What a small binder needs to hold the S111–G120 strand of a Paracoccus SCP domain protein

The target is an SCP domain-containing protein from Paracoccus, and the stretch used here may be just one domain of it: MVLGAFLGFLAAPALADEGARISTKSVSGNAVRSGTVTCYQTSMRENEAAVRATNATRQARGLSPLKPNPDLAAAAARHACDMAKRGVMSHNGSKSKGPMQRLKKEGYRPSIAAENIAAGPWGQDRVLVEWARSSGHLANILIPQVRHYGIGKAVGADGKTVYWAAVYSAPR
The binder is a minibinder of 64 residues, and its starting sequence is: MPTYRFSFGERRPGPTGAYQSALEPEADSEAELLAMLRRLLADPLSDLTPRQRDAMEARLRRAA

Computed backbone of the complex, before any changes:
């Protein structure tokens, strides 16, 4: 049984005070342009920063910290890129049915996969805060059994909408 | 070899600025999958939403 992603537009609470635009130009050291969109490879430094914020939330609830993982970061970045290219917010990718399949394609052997995604004009710090404030997304952050974390982003064709994916998992 | 997966996802409606979540435990046998669901439900550190709990409990009842 696979829970398919829902197609459709989502109304999110306005993040009016989070107007940071990420660098979307091809001159960025970690950016790779892909047609009319900008796709990024997540650096170790960026993944570590995201995991620190996520771990603050976990540690406040008595949970073990997650470790950044390059396979999860790659899966997240590829999925963000896929969403940006298609202009679609979905856990289904063009060639995958969810985060579990995407992690397997990276060579990770997951026992559990969870994914939080977002699309909007937001930088990393804001997205992490908004996920922590949303009950369904917070539930993923607080899964006791996950051990690893990865995050990725891409900028859509409008140069303004950033697609984010964060992946949480543990190996078998 | 076939695997056994539980999938749960939520989507917030809207045109842009939206966010969604998905959860997919998976195992090589149904018994292992159900054990994972029971651990998630029973763990005092879990912060599952009521909808996530209901979905997992329904899956366990179908297997009973």

The site centers on the target strand S111–G120. The binder's second strand, roughly A18 to E26, lies antiparallel to it, with backbone hydrogen bonds running from A18 at the target's A119 down to E26 at S111. Around that strand, the target offers M100 and K104 on a helix, the H91 loop, H137 on another helix, and a loop with P144 and Q145. R172 lies near the binder's E26 and D28, while L63 and R61 face the loop that holds L45 and D47. Every structure and every binding outcome below is computed, not measured at the bench, so whether any of these designs really binds is unknown. Each mutant is one change, or one pair of changes, made to the running best.

Here M36K is examined. Binding to the target is predicted to be about unaffected by it, and the running best stays as it was. M36 sits on the binder's first helix and packs against the target's S111. In the mutant, K36 instead uses its side chain to hydrogen-bond the backbone of S111. A plausible reading is that one modest contact replaces another: lysine gives up some greasy surface but brings a polar group that S111's backbone can use.

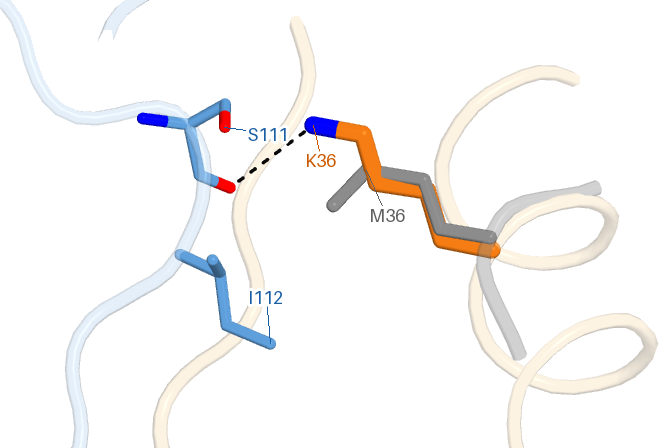
M36K in close-up, with the old side chain in gray, the new one in orange, and the target's S111 and I112 in blue. These views use one predicted model apiece and draw its polar contacts as dashes; only those that persist from model to model count as bonds in the text.

Given L45I, the mutant is expected to fall far short of the running best in binding the target, so it is dropped. L45 is in the loop after the first helix and packs on the target's L63. I45 still packs there, but the neighboring S46 loses its contact with P144. Isoleucine is as greasy as leucine but branches closer to the backbone, so shape may matter here. Even so, the contacts alone don't account for so large a drop.

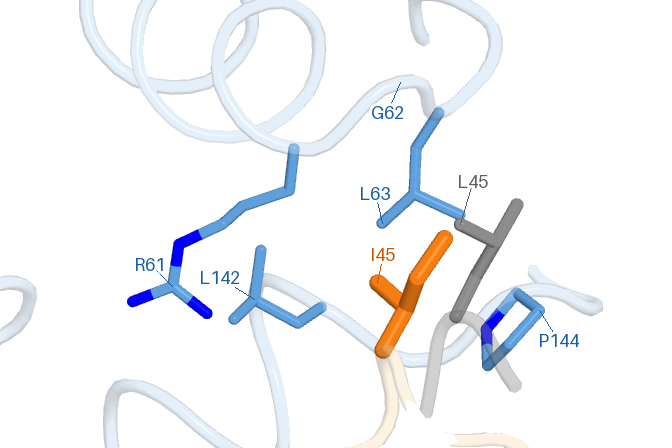
L45I in close-up, with the target's R61, G62, L63, L142 and P144.

Think of F8D as a large downgrade to binding, as far as the predictions go; the running best is kept. F8 is on the binder's first strand and has no steady contact with the target to begin with. With D8, the model no longer settles on a placement it can trust, so there are no new contacts worth reading. Since F8 isn't gripping the target, the likelier problem is inside the binder: a charged side chain may disturb a spot that suits a large aromatic one.

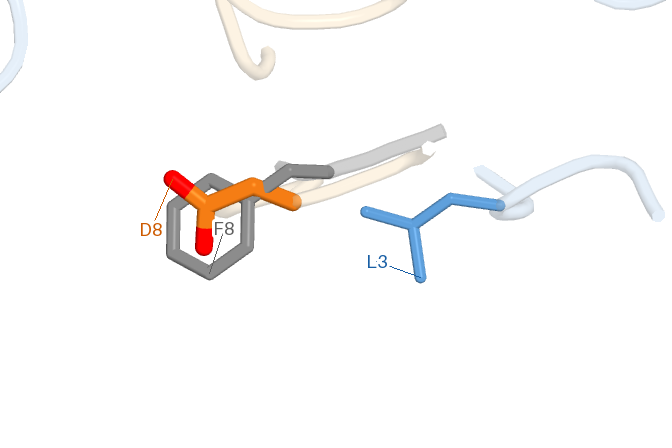
F8D in close-up, with the mutant laid onto the earlier design's pose and the target's L3 drawn.

The F8N mutant shows poorer predicted binding, and it isn't carried forward. The position is the same one on the first strand, and N8, like F8, makes no steady contact with the target. What changes is nearby: R5 no longer packs on the target's M100, and it also moves away from K104, whose positive charge matches its own. Asparagine is polar and smaller than phenylalanine, so the damage may again come through the binder's own structure.

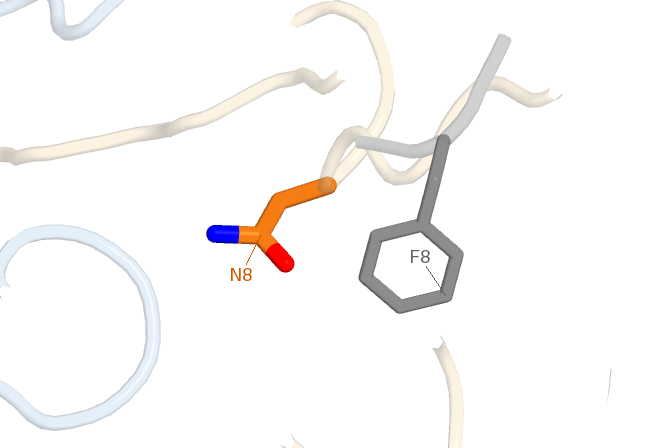
F8N in close-up, with the old binder laid onto the new pose and no target residue close enough to draw.

In silico, the L40F mutant's affinity declined relative to the running best, which remains in place. L40 is on the first helix and packs on the target's Q145. F40 keeps that contact and adds I112 and I143, which looks like a gain on paper. However, S46 loses its packing on P144. Perhaps the bulkier ring shifts the loop that follows the helix, so that extra greasy contact in one place is paid for in another.

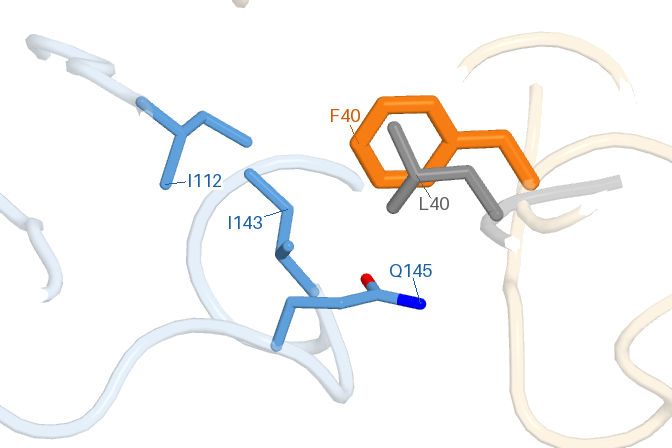
L40F in close-up, with the target's I112, I143 and Q145.

Here P15F and L45E are examined together. Binding to the target is predicted to be greatly diminished by the pair, and the running best stands. P15, in the loop before the second strand, only grazes the target's F9, while L45 packs on L63. In the double mutant neither new side chain has a placement that can be trusted. Swapping a greasy side chain for a charged one beside L63 is an unpromising trade, but the two mutations came together, so the loss can't be assigned to either.

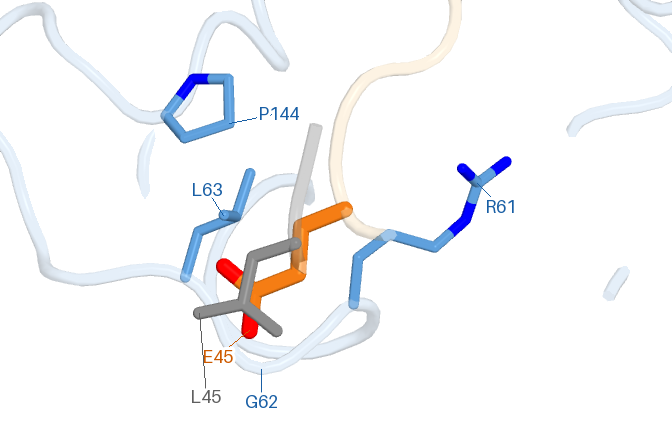
L45E in close-up, with the target's R61, G62, L63 and P144.

Given P25M, the mutant is expected to surpass the running best in binding the target, and it becomes the new running best. P25 is on the second strand and packs on the target's I112. M25 does the same. Around it, L23 now also reaches A114 and I143, and E24 packs on G98, while R5 gives up M100. Methionine is longer and more flexible than proline, which may let this part of the strand settle more closely against the target.

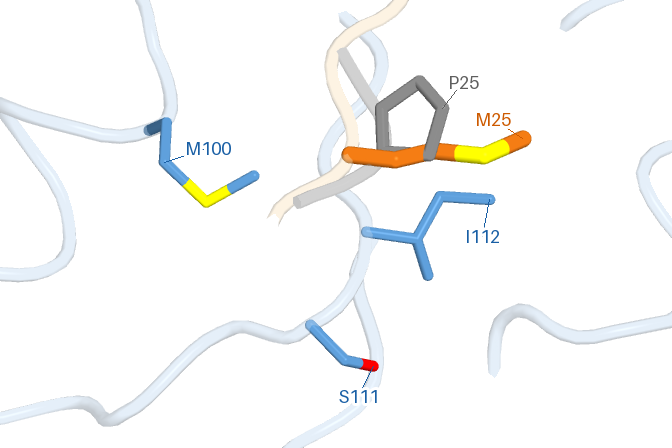
P25M in close-up, with the target's M100, S111 and I112.

Think of E26A as a large downgrade to binding in the predictions, so P25M stays the running best. E26 is near the end of the second strand, where it packs on M100 and forms salt bridges with the target's K104 and R172. A26 keeps the M100 contact and the backbone pairing with S111, but alanine has no charge and both salt bridges are gone. R12 picks up a contact with S134, which evidently doesn't make up for it. Losing the one acid that answers two positive residues is the likely cause.

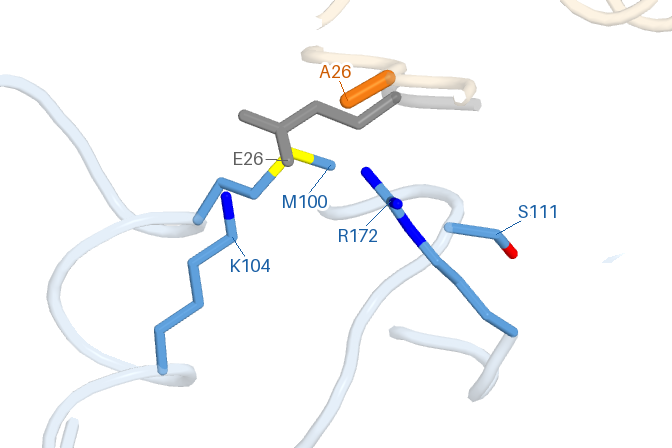
E26A in close-up, with the target's M100, K104, S111 and R172.

The L23Y mutant shows far poorer predicted binding, and it is set aside. L23, on the second strand, packs on the target's I112, A114 and I143. Y23 holds on to A114 only, although T16 gains a contact with P121 elsewhere. Tyrosine is bigger than leucine and carries a polar hydroxyl, so it probably fits this small greasy patch badly.

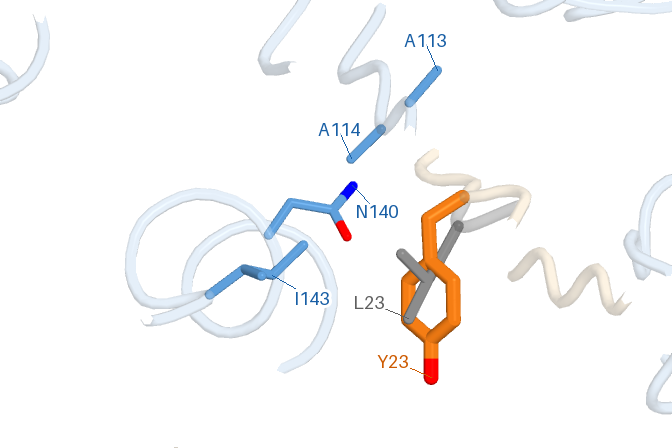
L23Y in close-up, with the old binder laid onto the new pose and the target's A113, A114, N140 and I143.

In silico, the E24L mutant's affinity declined relative to the running best, which is kept. E24 packs on G98, P99 and M100, and its side chain hydrogen-bonds the backbone of M100. L24 still packs on P99 and M100 and still pairs through its backbone with A113, but the side-chain hydrogen bond and the G98 contact disappear. Next door, L23 loses A114. Leucine can't make a side-chain hydrogen bond, and that is probably part of the cost.

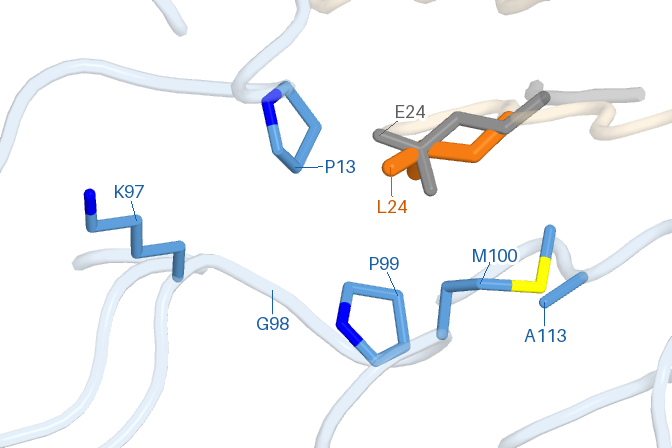
E24L in close-up, with the target's P13, K97, G98, P99, M100 and A113.

Here A27K is examined. Binding to the target is predicted to be diminished by it, so the running best doesn't change. A27 sits at the end of the second strand and just grazes the target's R172. K27 does little more, touching S111 and R172 lightly. Meanwhile M36 moves from S111 to I112, R39 stops packing on Q145, and D43 loses its hydrogen bond to Q145. Placing a second positive charge near R172 is a plausible reason for the loss.

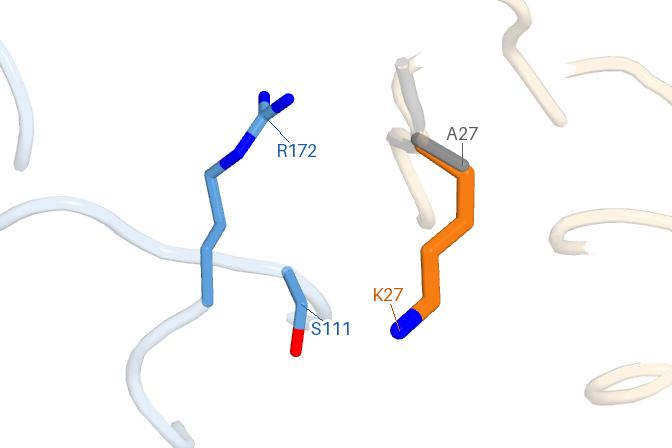
A27K in close-up, with the target's S111 and R172.

Given Y19M, the mutant is expected to surpass the running best in binding the target, and it takes over as the running best. Y19 is on the second strand and packs on the target's A118, W122, E130, W131 and H137. M19 packs on exactly the same residues, so the contacts don't explain the gain. Methionine's flexibility may suit this mostly greasy pocket, but that is only a guess.

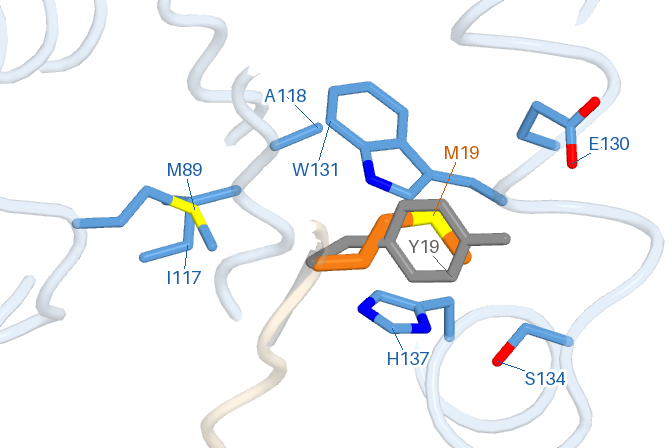
Y19M in close-up, with the target's M89, I117, A118, E130, W131, S134 and H137.

Think of L45R as a roughly neutral mutation for predicted binding; the running best is not replaced. R45 still packs on the target's L63, and its side chain adds a hydrogen bond to the backbone of G62. Against that, D43 loses its hydrogen bond to Q145 and D47 no longer packs on L142. The new bond may simply offset those losses. Arginine's long side chain can keep touching L63 while its charged end goes elsewhere.

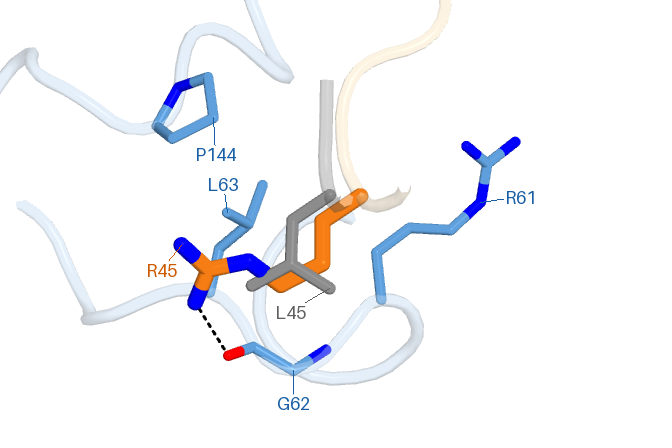
L45R in close-up, with the target's R61, G62, L63 and P144.

The L45P mutant shows poorer predicted binding and is not carried forward. P45 leaves L63 and packs on the target's P144 instead. In the same loop, D43 loses both P144 and its hydrogen bond to Q145, and S46 loses P144. Proline is shorter and more rigid than leucine, so it likely can't reach L63 in the same way.

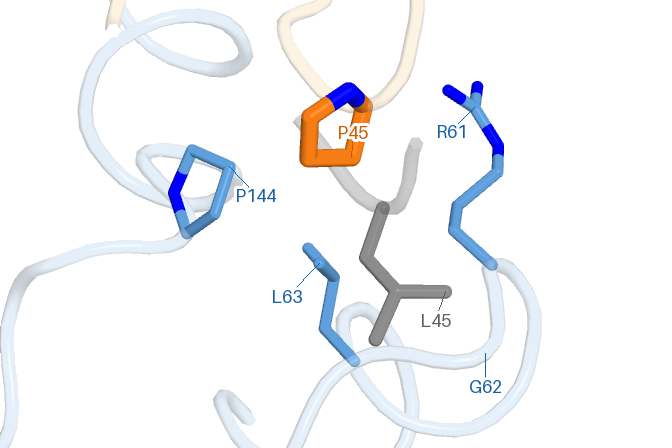
L45P in close-up, with the target's R61, G62, L63 and P144.

In silico, the affinity of the mutant carrying L40V and D43E declined relative to the running best, which stays. L40 lightly touches I143, P144 and Q145, while D43 packs on P144 and hydrogen-bonds Q145. V40 only brushes Q145, and E43 keeps P144 but not the hydrogen bond. A smaller side chain at 40 and a longer acid at 43 could each cost something, and this pair can't say which matters more.

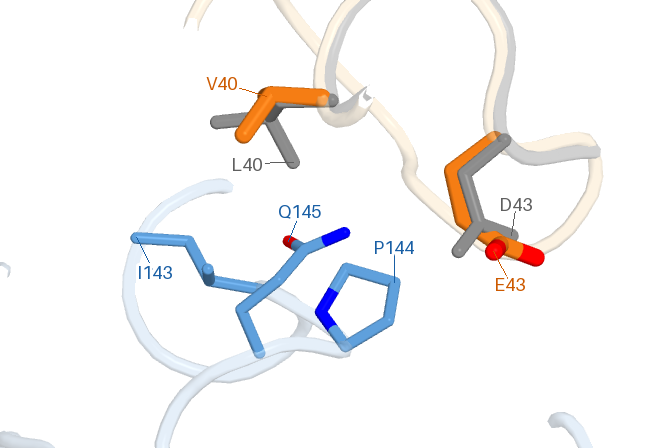
L40V and D43E in close-up, with the target's I143, P144 and Q145.

Here R5F and R39Y are examined together. Binding to the target is predicted to be enhanced by the pair, which becomes the running best. R5, on the first strand, sits near the target's K104 with the same charge; F5 has no steady contact with the target. R39, on the first helix, packs on Q145, which Y39 only grazes. Elsewhere, R11 gains hydrogen bonds to S90 and to the backbone of K97, and P13 packs on V88, while Q20 loses its side-chain bond to M89's backbone and its contact with H91. Relief from the R5–K104 repulsion may help, but the credit can't be split between the two mutations.

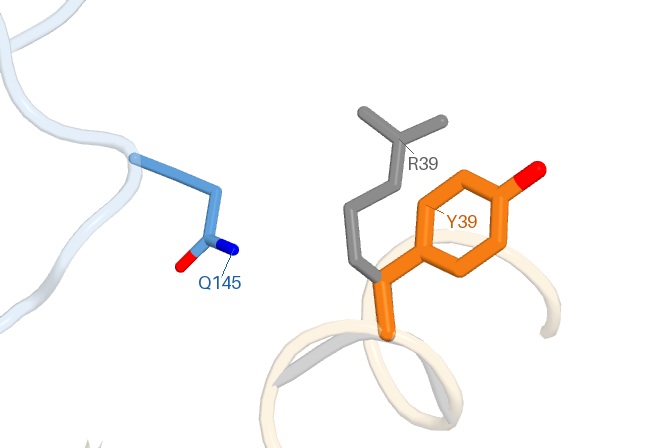
R39Y in close-up, with the target's Q145.

That last mutant is the overall best, predicted to bind far better than the starting design. It carries R5F, Y19M, P25M and R39Y: MPTYFFSFGERRPGPTGAMQSALEMEADSEAELLAMLRYLLADPLSDLTPRQRDAMEARLRRAA

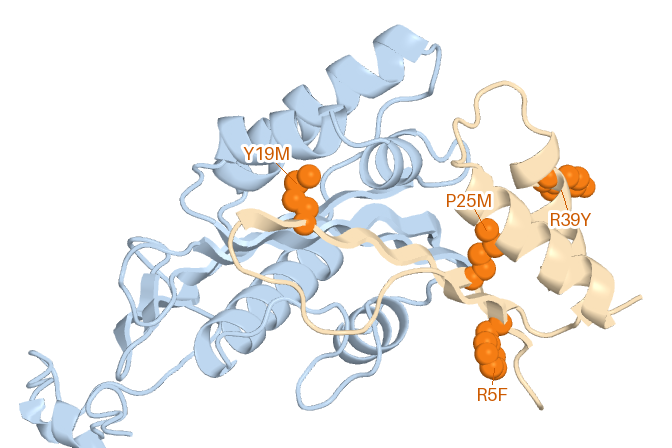
The whole final complex, with the target in pale blue, the binder in pale orange, and the side chains that differ from the start as orange spheres.

So what does this target want, going by the predictions? First, a strand that pairs with S111–G120, as the binder's A18–E26 stretch does. Along it, keep an acid at 26 for K104 and R172, and favor glutamate over leucine at 24, where it can bond M100's backbone. Keep leucine rather than tyrosine at 23, against I112, A114 and I143. Methionine is favored over proline at 25 and over tyrosine at 19, though the contacts leave the second case unexplained.

Around the strand, position 45 does best with leucine or arginine beside L63; isoleucine and proline both cost binding, and glutamate was only seen alongside P15F. Leucine at 40 is favored over phenylalanine, while valine there is in doubt because it came with D43E. Position 36 tolerates methionine or lysine. Keep F8 even though it doesn't touch the target steadily, and avoid adding positive charge at 27, near R172. Replacing the arginine near K104 looks sensible too, but that rests on a paired change.